# Editing a nanobody against an alphaproteobacterial exonuclease

The target is an exonuclease from Alphaproteobacteria.

Target sequence: MRAKYIDRLAGEILTGEPDPDSFSTAHMERGKEMEAEARAWYAMTYAPVEQVGFIRLGRAGASPDSLVGDAGGLEIKTAMPTVHLPRLRKGELPNEHRAQVQGNLWISGRQWWDFMSYWPGLPPLVIRVPRDEAYIAKLAAAVDAFNEELDAAVDAIRTFQDFRRAAA

Starting nanobody, numbered sequentially rather than by an antibody scheme: QVQLQESGGGLVQPGGSLRLSCAASGSIDSFVVMGWYRQDPGKGRELVALISRRGYTTYAGSVKGRFTISRDNAKNTVYLEMSSLKPEDTAVYYCNAAELKGWYVAEHFWGQGTQVTVSS

Structure prediction before any mutation:
Amino acid sequence: MRAKYIDRLAGEILTGEPDPDSFSTAHMERGKEMEAEARAWYAMTYAPVEQVGFIRLGRAGASPDSLVGDAGGLEIKTAMPTVHLPRLRKGELPNEHRAQVQGNLWISGRQWWDFMSYWPGLPPLVIRVPRDEAYIAKLAAAVDAFNEELDAAVDAIRTFQDFRRAAA
Amino acid sequence: QVQLQESGGGLVQPGGSLRLSCAASGSIDSFVVMGWYRQDPGKGRELVALISRRGYTTYAGSVKGRFTISRDNAKNTVYLEMSSLKPEDTAVYYCNAAELKGWYVAEHFWGQGTQVTVSS
């Protein structure tokens, strides 16, 4: 462990460049591989999925992991055993993912969202989450408030820029 | 090009046993999930069993305790040991496997199917 770190630093010193396969790049690739494995397991167990990019509803957007049929979606979280095993024991949607799941439901207009927690070799957790309209209304209101604040900030910058040009 | 080929099907009496195999050929990195499905004429395919790369398995309730799925990762081969066979197990059995295409996408492959008939 220490020797590998020293060798990496030595390589950076001798070449004058950072290691292109640094810690964060390898971590991202492993996470993406585990997510793809989880998605394949879900598709083979439950229903075919369609990977999608960014989805918009007006000035709000979401990047869900997958859509499922006509009515649902899928959110996958790969989690180390220290996180995944407690989730399995509780069998509920983790609170920290509630906003993301309900946001996906809001933006997509879909009826349910499966939340999947996954770690290779352990049982997957899949929880079907329905729309919570009261929570969605709060999300929508918060996004509206944020967009109003953003508009005000942009207008202030434009006014400042126009004033500077006129005074020059 | 990846190809899956099932074997081991046939005619057996109720209570009998069969061992299905599904071997992959072609240019393959590794399958992350492999499994068996079955299909009655005029119906959709029904999941029978799945096995992950690290050996986690799941079974349809109707076959649990009677069927065992296993895999040999070095040979890219999945097996289904079927015992205590019932007439209701009569179907075409299909192999399905998922291979990662890069880090983001799994591609699914199907075999041609093998007939299992359980009849006295």

All structures and binding effects described here are computed predictions, with no experimental measurements behind them.

## Candidate 1: N96Y

The starting nanobody is our template, the design that receives edits until a better one replaces it. N96Y enlarges a residue at the base of CDR3 that rests against target M44. The candidate is predicted to bind far worse and cannot be placed reliably on the target. There is probably too little room beside the methionine for a tyrosine ring.

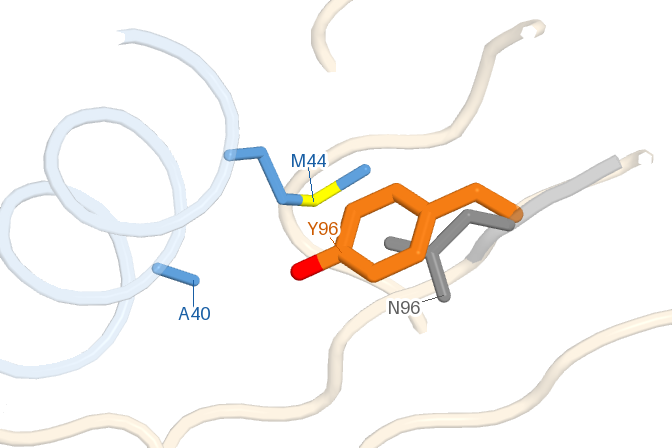
N96Y overlaid on the template's pose near target A40 and M44, with the old side chain gray, the new one orange and target residues blue. In every panel, a dashed line is a polar contact in that particular model; the text goes by what most predictions agree on, which may be fewer bonds.

## Candidate 2: V105E

V105E puts an acid in CDR3, where the valine only grazes target A36 and Q51. Predicted binding is worse. The glutamate stays just as peripheral, although binder R53 gains a salt bridge to target E37. The contacts do not explain the loss, but partly shielding an unpaired charge from water could contribute.

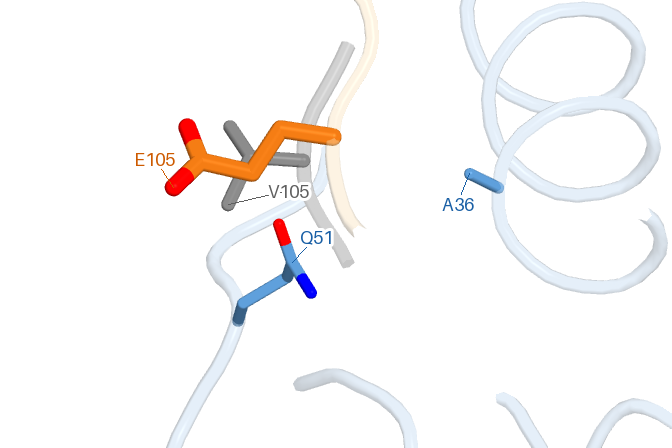
V105E beside target A36 and Q51.

## Candidate 3: Y56G

Y56G removes a CDR2 ring that lies against target W41 and the loop from G121 to P124. This candidate is predicted to bind far worse, and no dependable binding mode emerges. Aromatic rings pair well with proline-rich surfaces, so glycine likely gives up useful packing while also loosening CDR2.

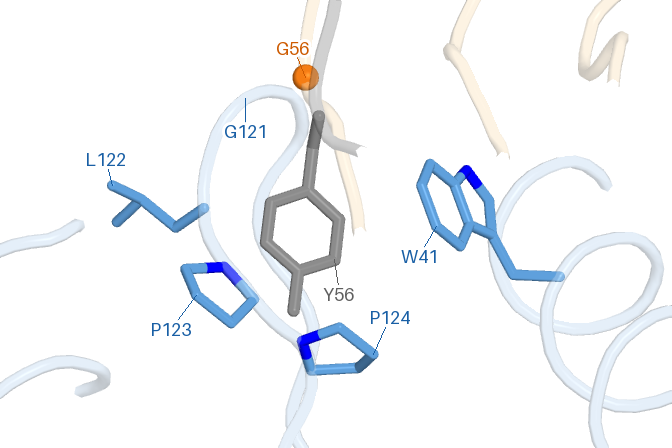
Y56G with target W41 and the G121 to P124 loop.

## Candidate 4: V33W/Y56F/T58V

All three edited residues touch target W41. Binder V33, in CDR1, also meets target A40 and M44, while binder Y56 covers the proline-rich loop. The combination is predicted to bind far worse, with an uncertain placement. A tryptophan crowding the target helix is a plausible cause, but two hydroxyls disappear as well, and the effects cannot be separated.

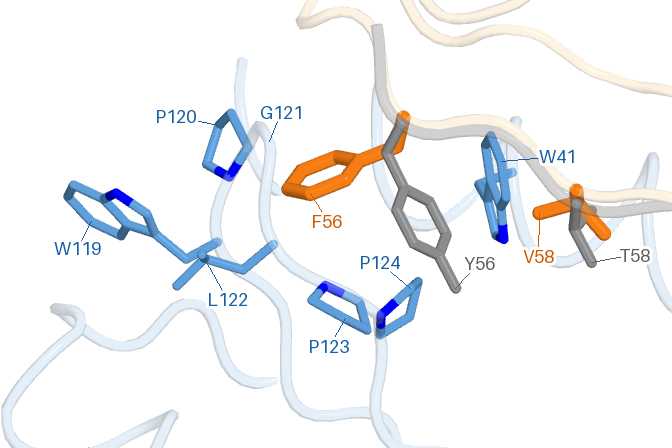
Y56F and T58V overlaid on the template's pose, with target W41 and W119 to P124.

## Candidate 5: L50Q

L50Q introduces an amide at the start of CDR2, where leucine nestles against target W41, M44 and T45. The prediction is for far worse binding, and the nanobody finds no convincing position. I suspect that this largely nonpolar patch offers the amide too little in return for the water it must shed.

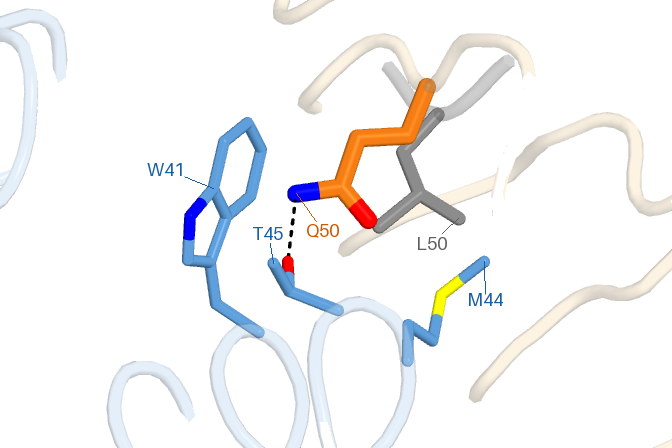
L50Q among target W41, M44 and T45.

## Candidate 6: L50E

L50E swaps the same leucine, next to target W41, M44 and T45, for a carboxylate. It too is predicted to bind far worse, leaving no trustworthy contacts to inspect. Since neutral and charged replacements both fare badly, the likely problem is the loss of hydrophobic character or leucine's shape, more than charge itself.

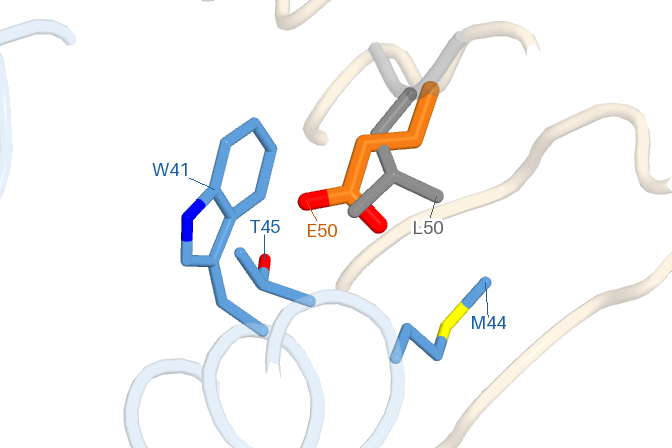
L50E overlaid on the template's pose, with target W41, M44 and T45.

## Candidate 7: S52T/R53Y/Y56S

These edits all fall in CDR2. Binder S52 touches target W41, binder R53 has no consistent partner, and binder Y56 spans target W41 and the proline-rich loop. Modelled binding is far worse, and the complex is poorly defined. Given candidate 3, losing the ring at position 56 could be enough, though the other edits are not tested separately.

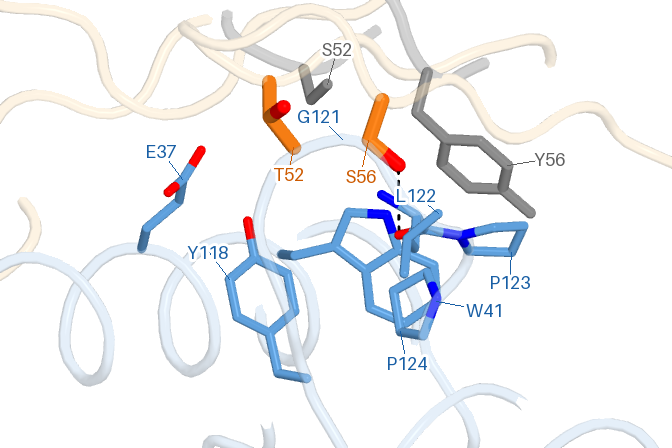
Y56S and S52T with target E37, W41, Y118 and G121 to P124.

## Candidate 8: I51F

I51F enlarges a CDR2 residue that only brushes target W41. The candidate is predicted to bind worse. Phenylalanine makes no more of that contact, and the salt bridge from binder R53 to target E37 appears again without a net benefit. The larger ring may disturb the nanobody's own packing, but the interface offers no clear explanation.

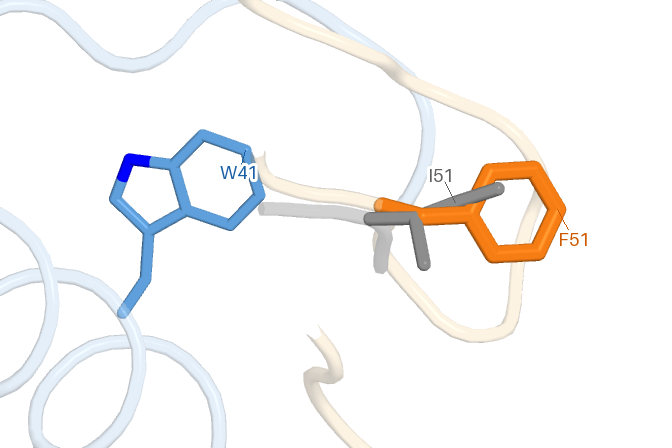
I51F near target W41.

## Candidate 9: S52F/L100W/A106W

Three aromatic residues arrive together. Binder S52 sits against target W41; in CDR3, L100 contacts target E33 and A36, while binder A106 skims target A36 and A40. The result is far worse predicted binding, with no reliable docked arrangement. The added bulk probably holds the surfaces apart, though no single edit can be blamed.

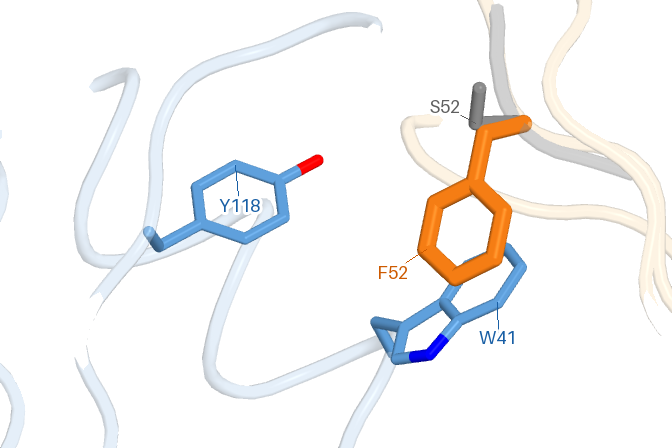
S52F overlaid on the template's pose, beside target W41 and Y118.

## Candidate 10: H108F

H108F exchanges one ring for another in CDR3, where histidine lies against target A40 and M44. This candidate is predicted to bind better and becomes the template. Phenylalanine keeps the same partners. Neither target side chain offers histidine a good hydrogen bond, so a nonpolar ring of roughly similar size likely suits them better.

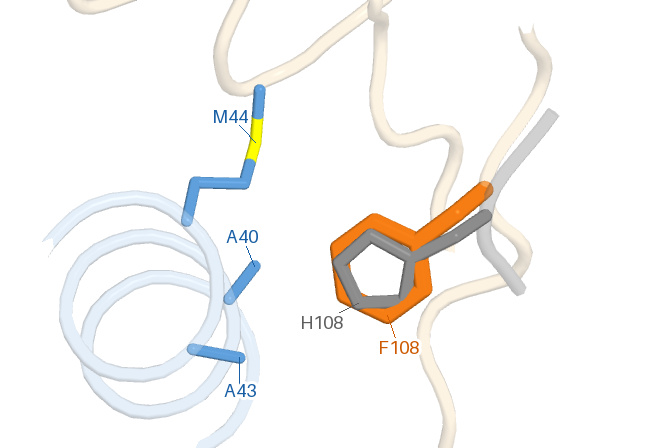
H108F beside target A40, A43 and M44.

## Candidate 11: Y56G

With H108F in place, Y56G again removes the ring covering target W41 and G121 to P124. It is predicted to bind worse than the new template. This time the complex can be interpreted: glycine retains only faint contact with target W41 and G121, and binder L50 loses target T45. F108 may help hold the nanobody in position, but it apparently cannot replace the packing on the loop.

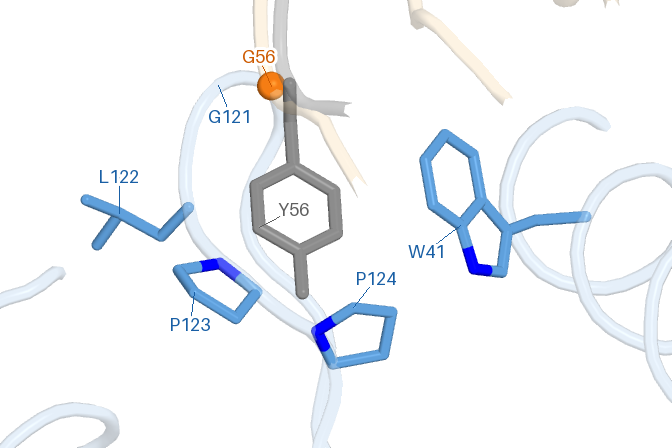
Y56G shown against target W41, G121, L122, P123 and P124.

## Candidate 12: G35Y

G35Y adds a large side chain at the end of CDR1, where glycine lies just within reach of target M44. Binding is predicted to be far worse, and the nanobody's position becomes uncertain. As with N96Y, a tyrosine probably takes up space that the target methionine needs.

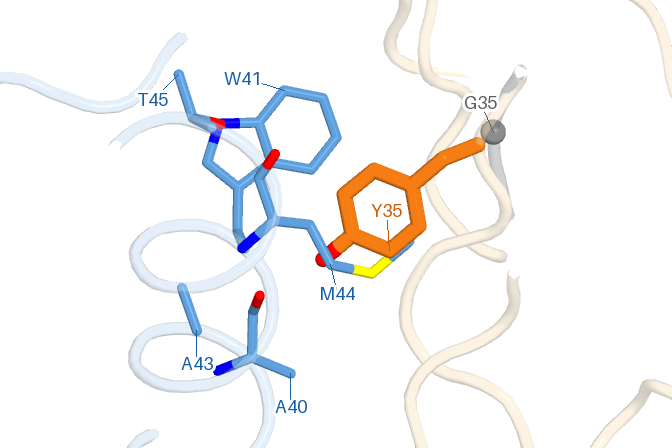
G35Y overlaid on the template's pose, with target A40, W41 and A43 to T45.

## Candidate 13: R54S

R54S shortens a CDR2 residue that leans on target P120 and G121. Predicted binding is better, so the template now carries R54S/H108F. The serine forms a hydrogen bond to the backbone of target G121. A short polar group likely fits this exposed backbone at less cost than a long, flexible, charged arginine.

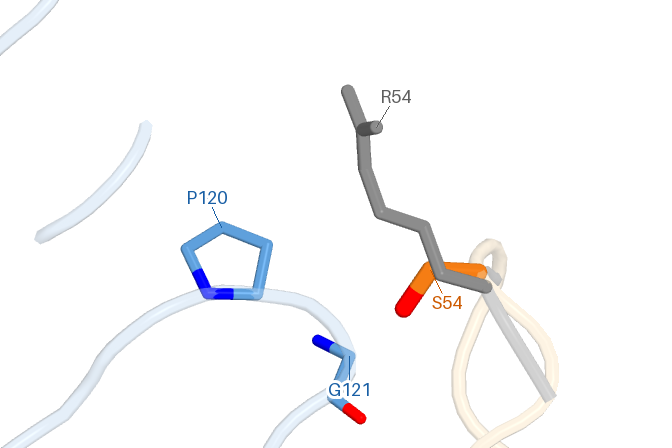
R54S next to target P120 and G121.

## Candidate 14: Y56G/T58N/V105T

In the template, binder Y56 covers target W41 and the proline-rich loop, binder T58 also meets that tryptophan, and binder V105 grazes target Q51. The triple edit is predicted to bind far worse.

Glycine surrenders most of the loop contact, while N58 and T105 behave much like the residues they replace. Binder R53 loses its salt bridge to target E37, and binder Y104 leaves target E33. New contacts from binder V32, S54 and the Y104 backbone to target E37, P120 and Q51, respectively, do not compensate. Y56G is the leading suspect, although it may not account for the whole drop.

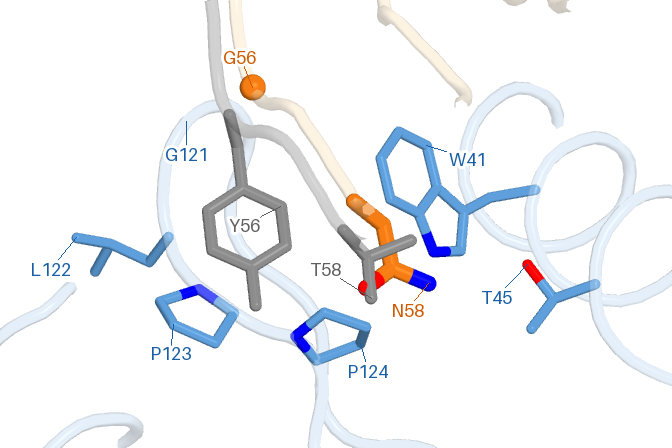
Y56G and T58N with target W41, T45 and G121 to P124.

## Candidate 15: T58N

T58N now comes alone, replacing the CDR2 threonine that touches target W41. The candidate is predicted to bind about as well as the template, which stays unchanged. Asparagine preserves the tryptophan contact, while binder L47 loses target T45. The position seems to accept either small polar residue, making T58N an unlikely main cause of the previous result.

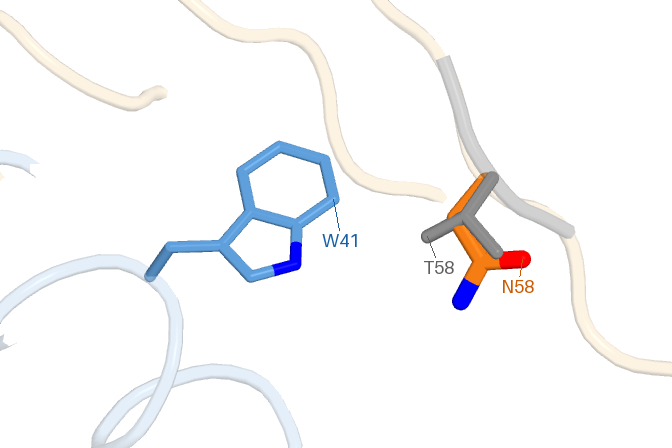
T58N beside target W41.

## Candidate 16: S52T/K101D/V105T

Binder S52 rests against target W41, binder K101 in CDR3 has no lasting target contact, and binder V105 lightly touches target Q51. Together the edits give a candidate that is predicted to bind better, and all three are kept.

Binder T105 now hydrogen-bonds to target Q51, binder T52 only skims target E37, W41 and Y118, and binder D101 remains without a partner. Around target W41, binder T58 gains a hydrogen bond as binder L50 and Y56 lose their packing; the leucine also leaves target T45. Binder V32 and S54 pick up target E37 and P120, respectively.

The new hydrogen bonds are a plausible source of the gain, but no edit is isolated, and V105T made no such bond in candidate 14. Both S52T and V105T appeared earlier alongside the removal of Y56, which shows how a poor combination can conceal acceptable edits.

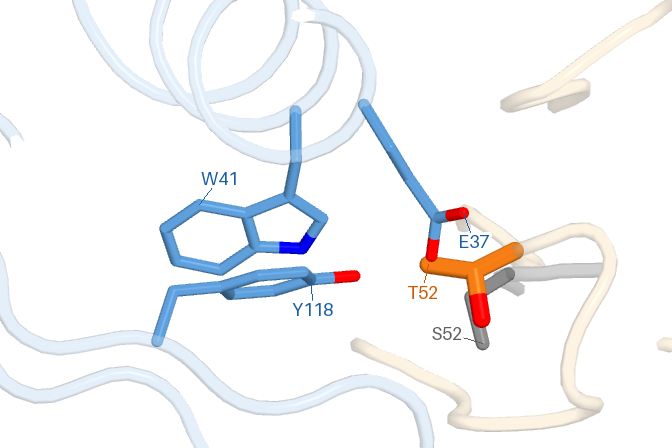
S52T with target E37, W41 and Y118.

## The resulting design

The best design overall is candidate 16, which carries S52T/R54S/K101D/V105T/H108F. It is predicted to bind far better than the starting nanobody, and its interface is modelled with confidence.

Final sequence: QVQLQESGGGLVQPGGSLRLSCAASGSIDSFVVMGWYRQDPGKGRELVALITRSGYTTYAGSVKGRFTISRDNAKNTVYLEMSSLKPEDTAVYYCNAAELDGWYTAEFFWGQGTQVTVSS

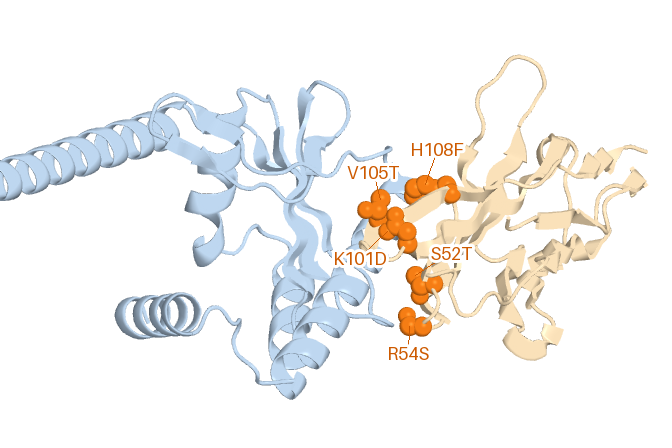
The whole final complex, with the target pale blue, the binder pale orange and side chains that differ from the start as orange spheres.

## What this target wants from a binder

The predictions favor a close, largely nonpolar fit around target M44, supplied by binder V33, Y37, L50, N96 and F108, with framework Y37 also hydrogen-bonding to the methionine's backbone. Leucine is preferred to glutamine or glutamate at 50, and phenylalanine to histidine at 108. On the target's P120 to P124 loop, they favor the broad ring of binder Y56, with a serine at 54 bonding to the backbone.

Polar contacts complete the modelled interface: binder T58 and T105 hydrogen-bond to target W41 and Q51, and binder R53 forms a salt bridge with target E33. Binder V32, L100 and Y104 lie along the target helix from K32 to E37. The individual value of these contacts is less certain.

The predictions argue against removing the ring at binder position 56, making 50 polar, or adding aromatic bulk at 35, 51 or 96. Bulky residues at 33, 52, 100 and 106 are suspect too, though they were tried only in combinations. The favored edits match the local chemistry while adding little or no volume.